How does a binder cover a greasy patch that is surrounded by charge? At this largely helical site on a bacterial DUF1153 domain-containing protein, leucine, isoleucine, valine and methionine lie among acidic and basic residues, beside a short loop. Burying hydrocarbon is generally favourable, but any polar group that loses its water in the process needs a new partner.

Target sequence: METKEFQRWTARRKVELLLQLIRGERKLVDVCREHDLKQSEVEGWMDTFVKGGERSLKARAEDEQAAHEAEVRELRAKIGELVLELDARKKLAALSGKPETAF

The binder is a nanobody of 124 residues, starting from this sequence: QVQLVETGGGLVQPGGSLRLSCTASGFKFRYYNLNWVRQAPGKGLEWLSGIDGLTGITSYADSVKGRFTISRDNAKNTLYLQMNSLQPDDTAVYFCARVFTFIPTRDLDYFDYWGQGTQVTVSS

Predicted structure:
Amino acid sequence: METKEFQRWTARRKVELLLQLIRGERKLVDVCREHDLKQSEVEGWMDTFVKGGERSLKARAEDEQAAHEAEVRELRAKIGELVLELDARKKLAALSGKPETAF
Amino acid sequence: QVQLVETGGGLVQPGGSLRLSCTASGFKFRYYNLNWVRQAPGKGLEWLSGIDGLTGITSYADSVKGRFTISRDNAKNTLYLQMNSLQPDDTAVYFCARVFTFIPTRDLDYFDYWGQGTQVTVSS
């Protein structure tokens, strides 16, 4: 008795198929017939893929912006610290009558 | 149920203009490349133009480039063809057709659904 093995549609397998369709390498009718799929199922996979990709790309941009803002905040804090140190040295030099030292 | 319905055909004088519409239903219009194809009397099918649903990239056959403009409105599920400077050789039945791809294709075997067509006649 010959047993037909069924392969599940993993995310990787769906993406591979969608990319073939996107590139025009396969016909939708042929893919659906070959894999016993409805056109509406493949349309749903494409909709999920495109919308998910768009959402993920927006999140990555927001993560990069957050990292940049954190770096700017750190740099501003360091600049502020150096400015205060400079100001303290100038005030100390003025009180003692000595010229302002170099930084 | 997939439907593509062409409208806007008619009789026009040489040098005239027409705008064709193709209204779609029963599928996710956004993910389909939409195309215009014509068949002149006694002749084969001639691919004219295509437009992608996601990128909006257009393509044209040399015979209509500069005279015809393809466009789409995804919110209205409608494909358009603005035809200018029409000549008697443009007389044909005009069809819209779909393909599930994001790159231009002129291979008519890839088009899995076609409208019924609209007649355009250019005659003085």

Every structure and outcome here is computed, and none comes from a measurement. Residues are numbered sequentially along each chain, without an antibody numbering scheme. Each design makes one substitution in the nanobody and is compared with the parent sequence, meaning the best so far. CDR1, CDR2 and CDR3 are the nanobody's binding loops.

## Design 1: Ile103

Ile103, in CDR3, rests against the target's Arg23. What happens to binding with phenylalanine in place of Ile103?

Prediction: It likely goes down. The nanobody cannot be placed reliably on the target, so the new contacts are unknown. An aromatic ring may be too bulky for this position.

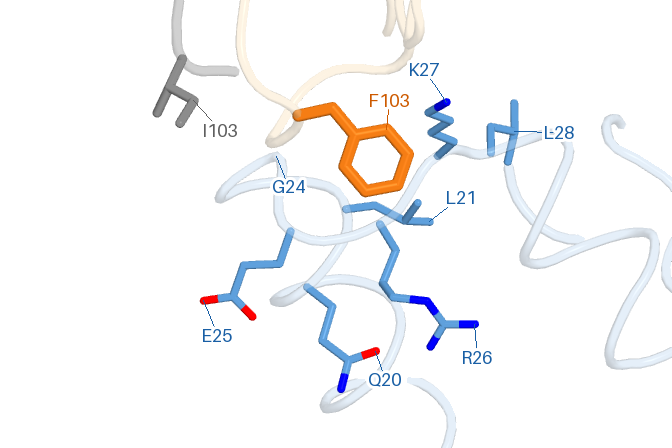
Phenylalanine (orange) in place of Ile103 (gray), overlaid on the parent's pose, with target residues in blue, including Leu21, Gly24 and Arg26. Here and below, any dashes link polar atoms that lie close in one sampled model; the text counts only contacts that most of the models share.

## Design 2: Phe27

Phe27, in CDR1, only grazes the target's Glu43. Is leucine in place of Phe27 an upgrade?

Prediction: No, a likely downgrade, with no dependable model of the complex. So marginal a contact does not explain the loss, though the ring may help hold CDR1 in shape.

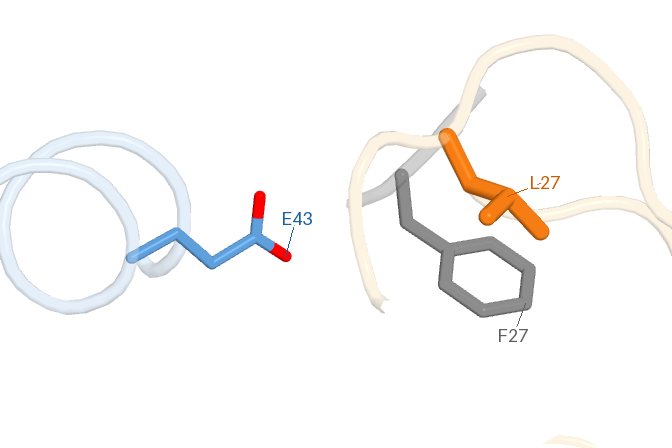
Leucine in place of Phe27, overlaid on the parent's pose, with target Glu43.

## Design 3: Thr101

Thr101, in CDR3, hydrogen-bonds to the target backbone at Leu21, Ile22 and Gly24. Is asparagine in place of Thr101 likely to strengthen binding?

Prediction: No, it probably weakens it, and the binding geometry becomes uncertain. Asparagine is also polar, but its amide reaches farther than threonine's hydroxyl and may miss these backbone groups.

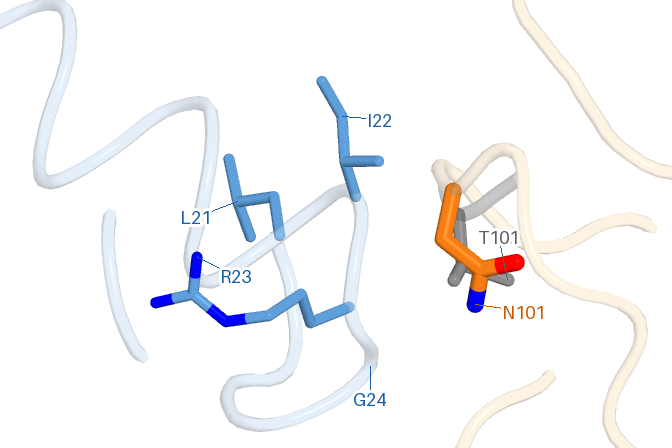
Asparagine in place of Thr101, with target residues Leu21 to Gly24.

## Design 4: Asp112

Asp112, in CDR3, lies against the target's Val29. With glycine in place of Asp112, how well does the nanobody bind?

Prediction: Probably less well than before. No clear bound arrangement emerges. Glycine removes the side chain and frees the backbone, either of which could unsettle the base of the loop.

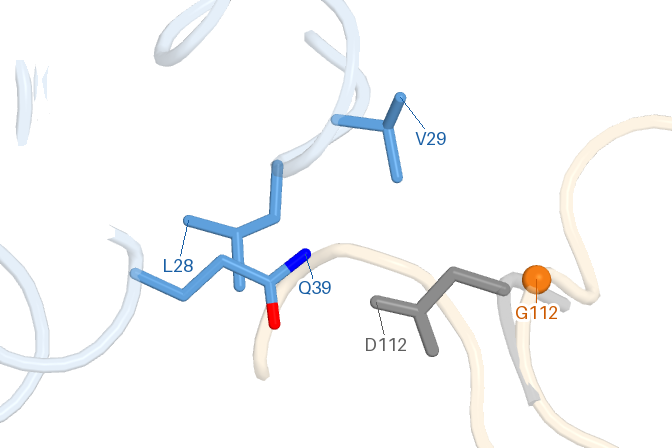
Glycine in place of Asp112, overlaid on the parent's pose, with target Leu28, Val29 and Gln39.

## Design 5: Phe100

Phe100, in CDR3, nestles among the target's Leu21, Leu28, Val42, Glu43 and Met46. Is proline in place of Phe100 affinity-enhancing, affinity-reducing or neutral?

Prediction: Affinity-reducing in the model, which gives no trustworthy placement. Proline probably cannot fill this mostly hydrophobic space, and its constrained backbone may also bend the loop.

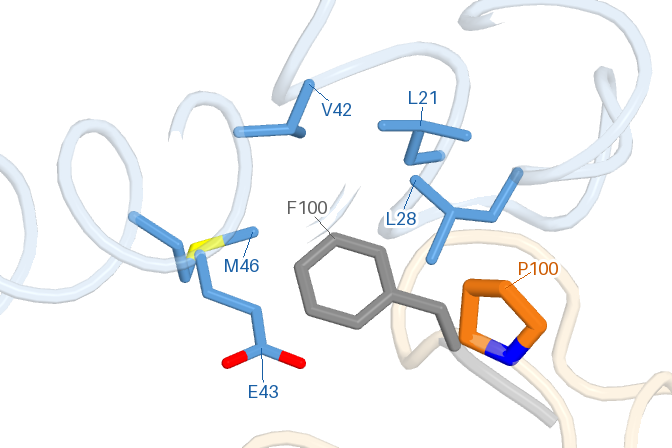
Proline in place of Phe100, overlaid on the parent's pose, with target Leu21, Leu28, Val42, Glu43 and Met46.

## Design 6: Tyr31

Tyr31, in CDR1, lies across the target's Met46, Asp47 and Val50 and hydrogen-bonds to that aspartate. How would you characterise the effect of isoleucine in place of Tyr31?

Prediction: Unfavourable, with binding expected to suffer. The new contacts are unresolved. Isoleucine is hydrophobic but lacks both the flat ring and the hydroxyl, which seem to suit this mixed surface.

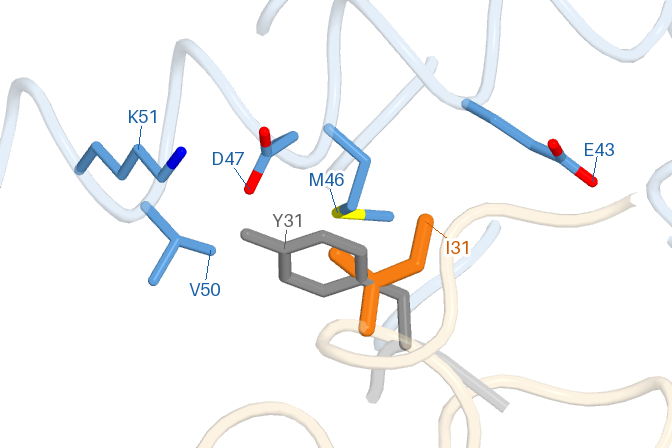
Isoleucine in place of Tyr31, with target residues including Met46, Asp47 and Val50.

## Design 7: Lys28

Lys28, in CDR1, leans on the target's Glu43 and uses its own backbone to hydrogen-bond to it. What happens to binding with asparagine in place of Lys28?

Prediction: It likely goes down, and the complex is poorly defined. Asparagine could make the same backbone bond, which suggests that lysine's length or positive charge matters beside this acidic stretch.

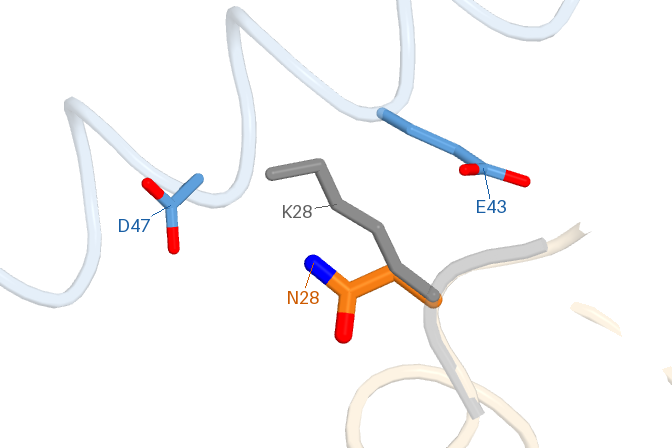
Asparagine in place of Lys28, with target Glu43 and Asp47.

## Design 8: Asp112

Glutamate in place of Asp112 keeps the charge and lengthens the CDR3 side chain that meets the target's Val29. Is this an upgrade?

Prediction: No, a probable downgrade, without a credible bound structure. Since glycine also does worse, aspartate's particular size and geometry may matter, and negative charge alone appears insufficient.

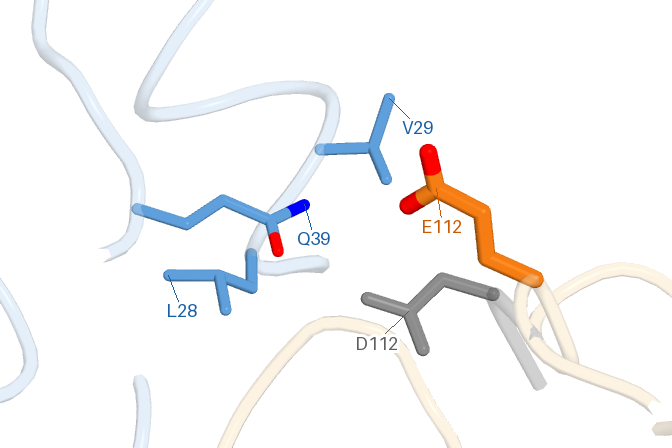
Glutamate in place of Asp112, overlaid on the parent's pose, with target Leu28, Val29 and Gln39.

## Design 9: Asp109

Asp109, in CDR3, makes only glancing contact with the target's Lys27. Is leucine in place of Asp109 likely to strengthen binding?

Prediction: No, it probably weakens it. The nanobody's position is left in doubt. Opposite charges attract without close packing, so leucine may forfeit a useful attraction, although the contacts do not establish this.

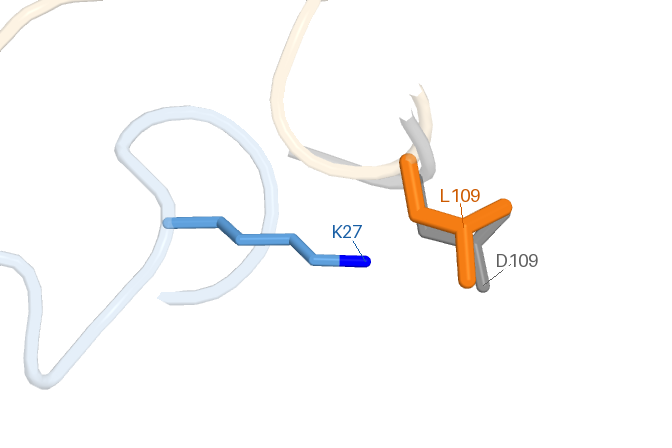
Leucine in place of Asp109, with target Lys27.

## Design 10: Tyr110

Tyr110, in CDR3, sits against Lys27 in the target's loop. With arginine in place of Tyr110, how well does the nanobody bind?

Prediction: Probably better than before. Arg110 contacts the target's Gly24 and hydrogen-bonds to its backbone. A long side chain tipped with hydrogen-bond donors plausibly suits a loop with accessible carbonyls. Arg110 joins the parent sequence.

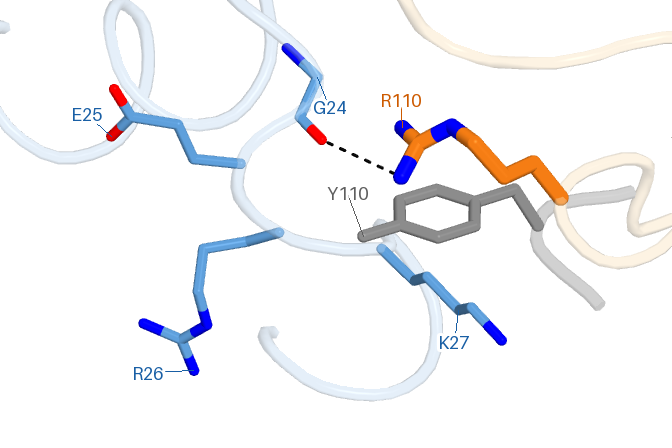
Arginine in place of Tyr110, with target residues Gly24 to Lys27.

## Design 11: Phe100

In the new parent sequence, Phe100 touches the target's Leu21, Leu28 and Met46. Does tyrosine in place of Phe100 enhance affinity, reduce it or leave it unchanged?

Prediction: It greatly reduces the expected affinity, and no convincing complex results. The only addition is a hydroxyl, which may crowd the site or be buried without a partner.

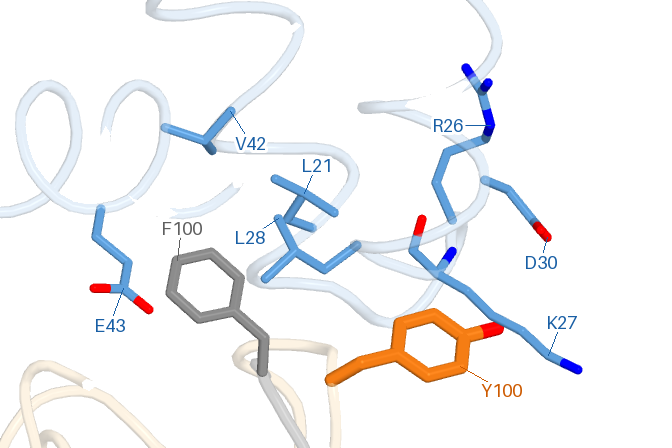
Tyrosine in place of Phe100, overlaid on the parent's pose, with target residues including Leu21, Leu28 and Val42.

## Design 12: Ile103

Ile103 still meets the target's Arg23. How would you characterise the effect of valine in place of Ile103?

Prediction: Favourable, with binding expected to improve. Val103 keeps the same contact, and the nanobody's Arg110 gains a hydrogen bond to the backbone of target Arg26. Taken with the phenylalanine result, this suggests that a smaller side chain lets CDR3 settle better. Val103 is carried forward.

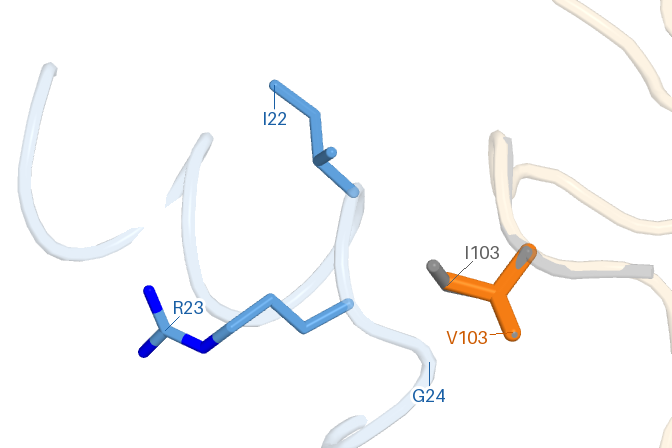
Valine in place of Ile103, with target Ile22, Arg23 and Gly24.

## Design 13: Thr101

Thr101 retains its hydrogen bonds to the target backbone at Leu21, Ile22 and Gly24. What happens to binding with tryptophan in place of Thr101?

Prediction: It likely goes down sharply, leaving no reliable contacts to inspect. The large indole probably cannot fit where the target's helix turns into a loop, and it has no hydroxyl to offer.

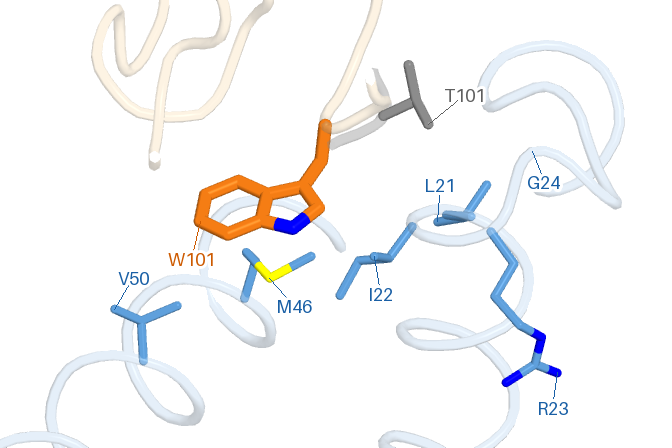
Tryptophan in place of Thr101, with target Leu21 to Gly24, Met46 and Val50.

## Design 14: Arg30

Arg30, in CDR1, forms a salt bridge with the target's Glu54. Is aspartate in place of Arg30 an upgrade?

Prediction: No, a large predicted downgrade. Asp30 makes no persistent contact with the target. Reversing the charge removes the salt bridge and may add repulsion from the acidic residues along this helix.

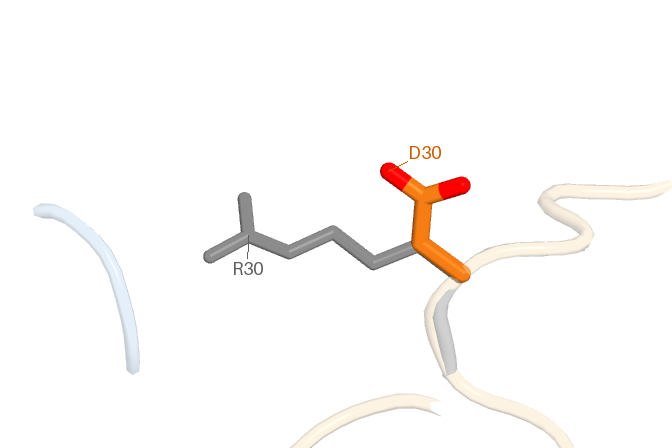
Aspartate in place of Arg30, with the parent overlaid on the new pose and no target residue near enough to draw.

## Design 15: Thr101

Arginine in place of Thr101 presents a different hydrogen-bond donor to the target backbone at Leu21, Ile22 and Gly24. Is it likely to strengthen binding?

Prediction: No, it probably weakens it severely, and the model settles on no firm arrangement. Asparagine, tryptophan and arginine can all donate hydrogen bonds, yet all do worse, so threonine's compact shape and short reach seem to be what counts.

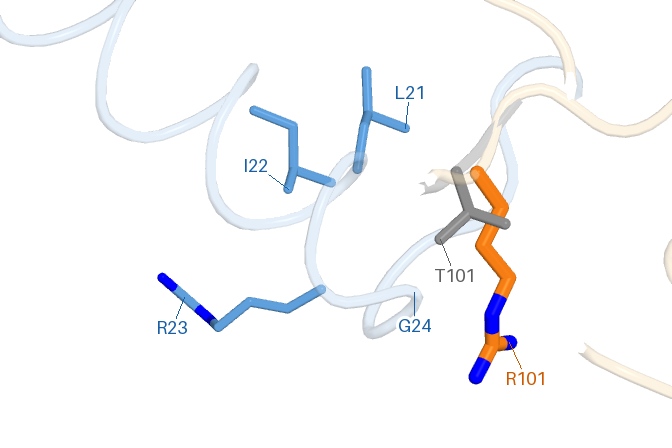
Arginine in place of Thr101, with target residues Leu21 to Gly24.

## Design 16: Phe100

With Val103 in the parent sequence, Phe100 contacts the target's Leu21, Leu28, Glu43 and Met46. How well does this nanobody bind with tyrosine in place of Phe100?

Prediction: Probably far less well than before. The placement is again uncertain. Trimming position 103 apparently does nothing to accommodate a hydroxyl here.

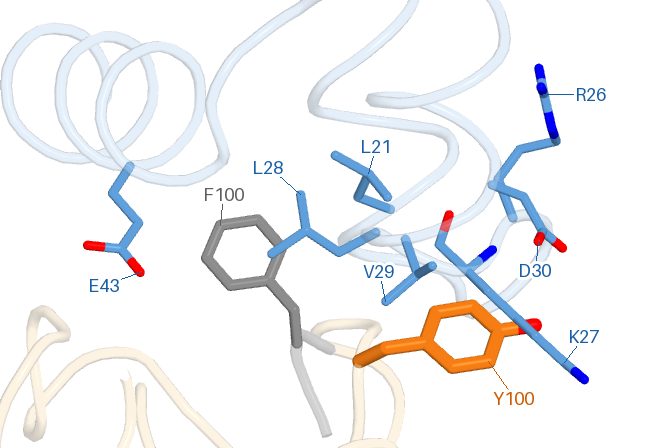
Tyrosine in place of Phe100, overlaid on the parent's pose, with target residues including Leu21, Leu28 and Glu43.

## Design 17: Asp52

Asp52, in CDR2, has no lasting contact with the target. Would you classify threonine in place of Asp52 as affinity-enhancing, affinity-reducing or neutral?

Prediction: Affinity-enhancing, as modelled. Thr52 makes no consistent contact either, but the nanobody's Lys28 gains a salt bridge to target Asp47, and its Phe102 now reaches target Val50. The effect is presumably indirect: losing a negative charge may reposition nearby loops or ease the approach to an acidic helix. Thr52 enters the parent sequence.

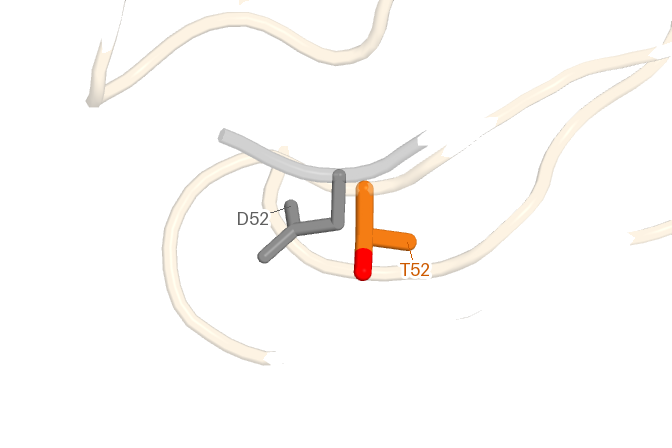
Threonine in place of Asp52, with no target residue near enough to draw.

## Design 18: Phe100

Phe100 remains among the target's Leu21, Leu28, Glu43 and Met46. How would you characterise the effect of histidine in place of Phe100?

Prediction: Strongly unfavourable for computed binding, with no well-defined complex. Histidine is aromatic but smaller and more polar. Together with proline and tyrosine, it points to a need for a full-sized, wholly nonpolar ring.

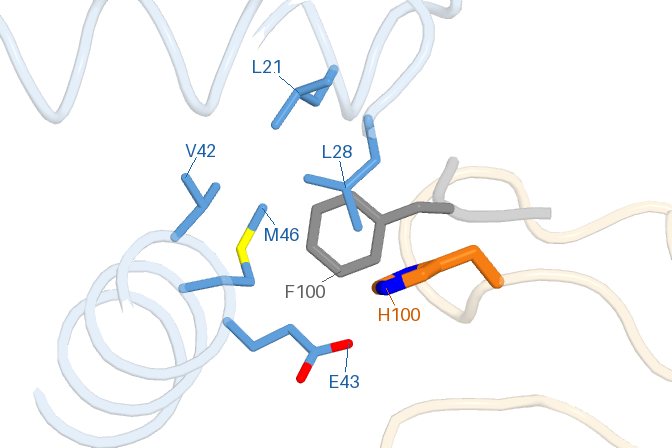
Histidine in place of Phe100, with target Leu21, Leu28, Val42, Glu43 and Met46.

## Design 19: Phe102

Phe102, in CDR3, covers the target's Ile22, Met46 and Val50 and shares a backbone-to-backbone hydrogen bond with that isoleucine. What happens to binding with valine in place of Phe102?

Prediction: It likely falls a long way. Val102 keeps both interactions with target Ile22 but no longer reaches Met46 or Val50. Elsewhere in the nanobody, Lys28 loses its salt bridge to target Asp47, Tyr32 gains contact with target Leu28, and Arg30 is no longer close to the like-charged target Lys51. The lost hydrophobic coverage and salt bridge probably outweigh those compensations.

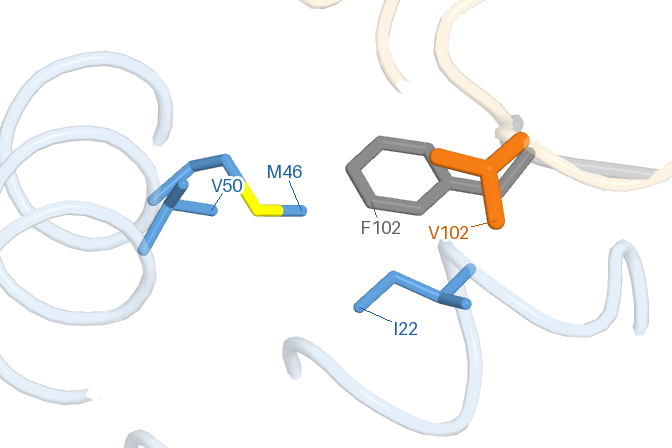
Valine in place of Phe102, with target Ile22, Met46 and Val50.

## What the target asks of a binder

The best overall is design 17, which carries threonine in place of Asp52, valine in place of Ile103 and arginine in place of Tyr110. It ranks far above the starting sequence, and its interface is predicted with moderate confidence.

Its sequence is: QVQLVETGGGLVQPGGSLRLSCTASGFKFRYYNLNWVRQAPGKGLEWLSGITGLTGITSYADSVKGRFTISRDNAKNTLYLQMNSLQPDDTAVYFCARVFTFVPTRDLDRFDYWGQGTQVTVSS

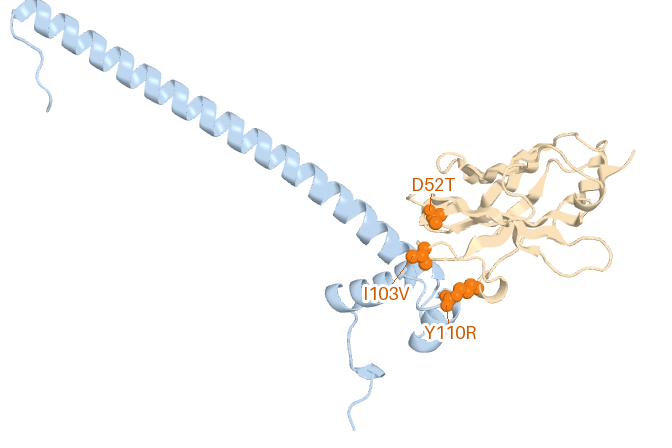
The whole final complex, with the target pale blue, the nanobody pale orange and the side chains that differ from the start as orange spheres.

The predictions favour a CDR3 that sets Phe100 and Phe102 on the hydrophobic patch formed by the target's Leu21, Ile22, Leu28, Met46 and Val50. Between those rings, the compact Thr101 hydrogen-bonds to the target's backbone at the end of a helix. A small hydrophobic side chain suits nanobody position 103, while arginine at 110 reaches the backbone of the target's loop.

Along the target's acidic helix, the favoured nanobody residues are Tyr31, which combines packing with a hydrogen bond to target Asp47, and Lys28, which pairs with the same aspartate. Arginine is preferred to aspartate at position 30, although in the final model it lies near target Lys51 and lacks the earlier salt bridge, so its role is less certain. The nanobody's Tyr32, Leu54 and Arg98 contact target Glu43, Val50 and Gln39 respectively, but no substitution tests them.

The predictions argue against smaller or more polar residues at nanobody position 100, a smaller one at 102, extra bulk at 101 or 103, and negative charge at 30 or 52. They also favour keeping the nanobody's Phe27, Asp109 and Asp112, since even residues with little direct contact can be costly to replace.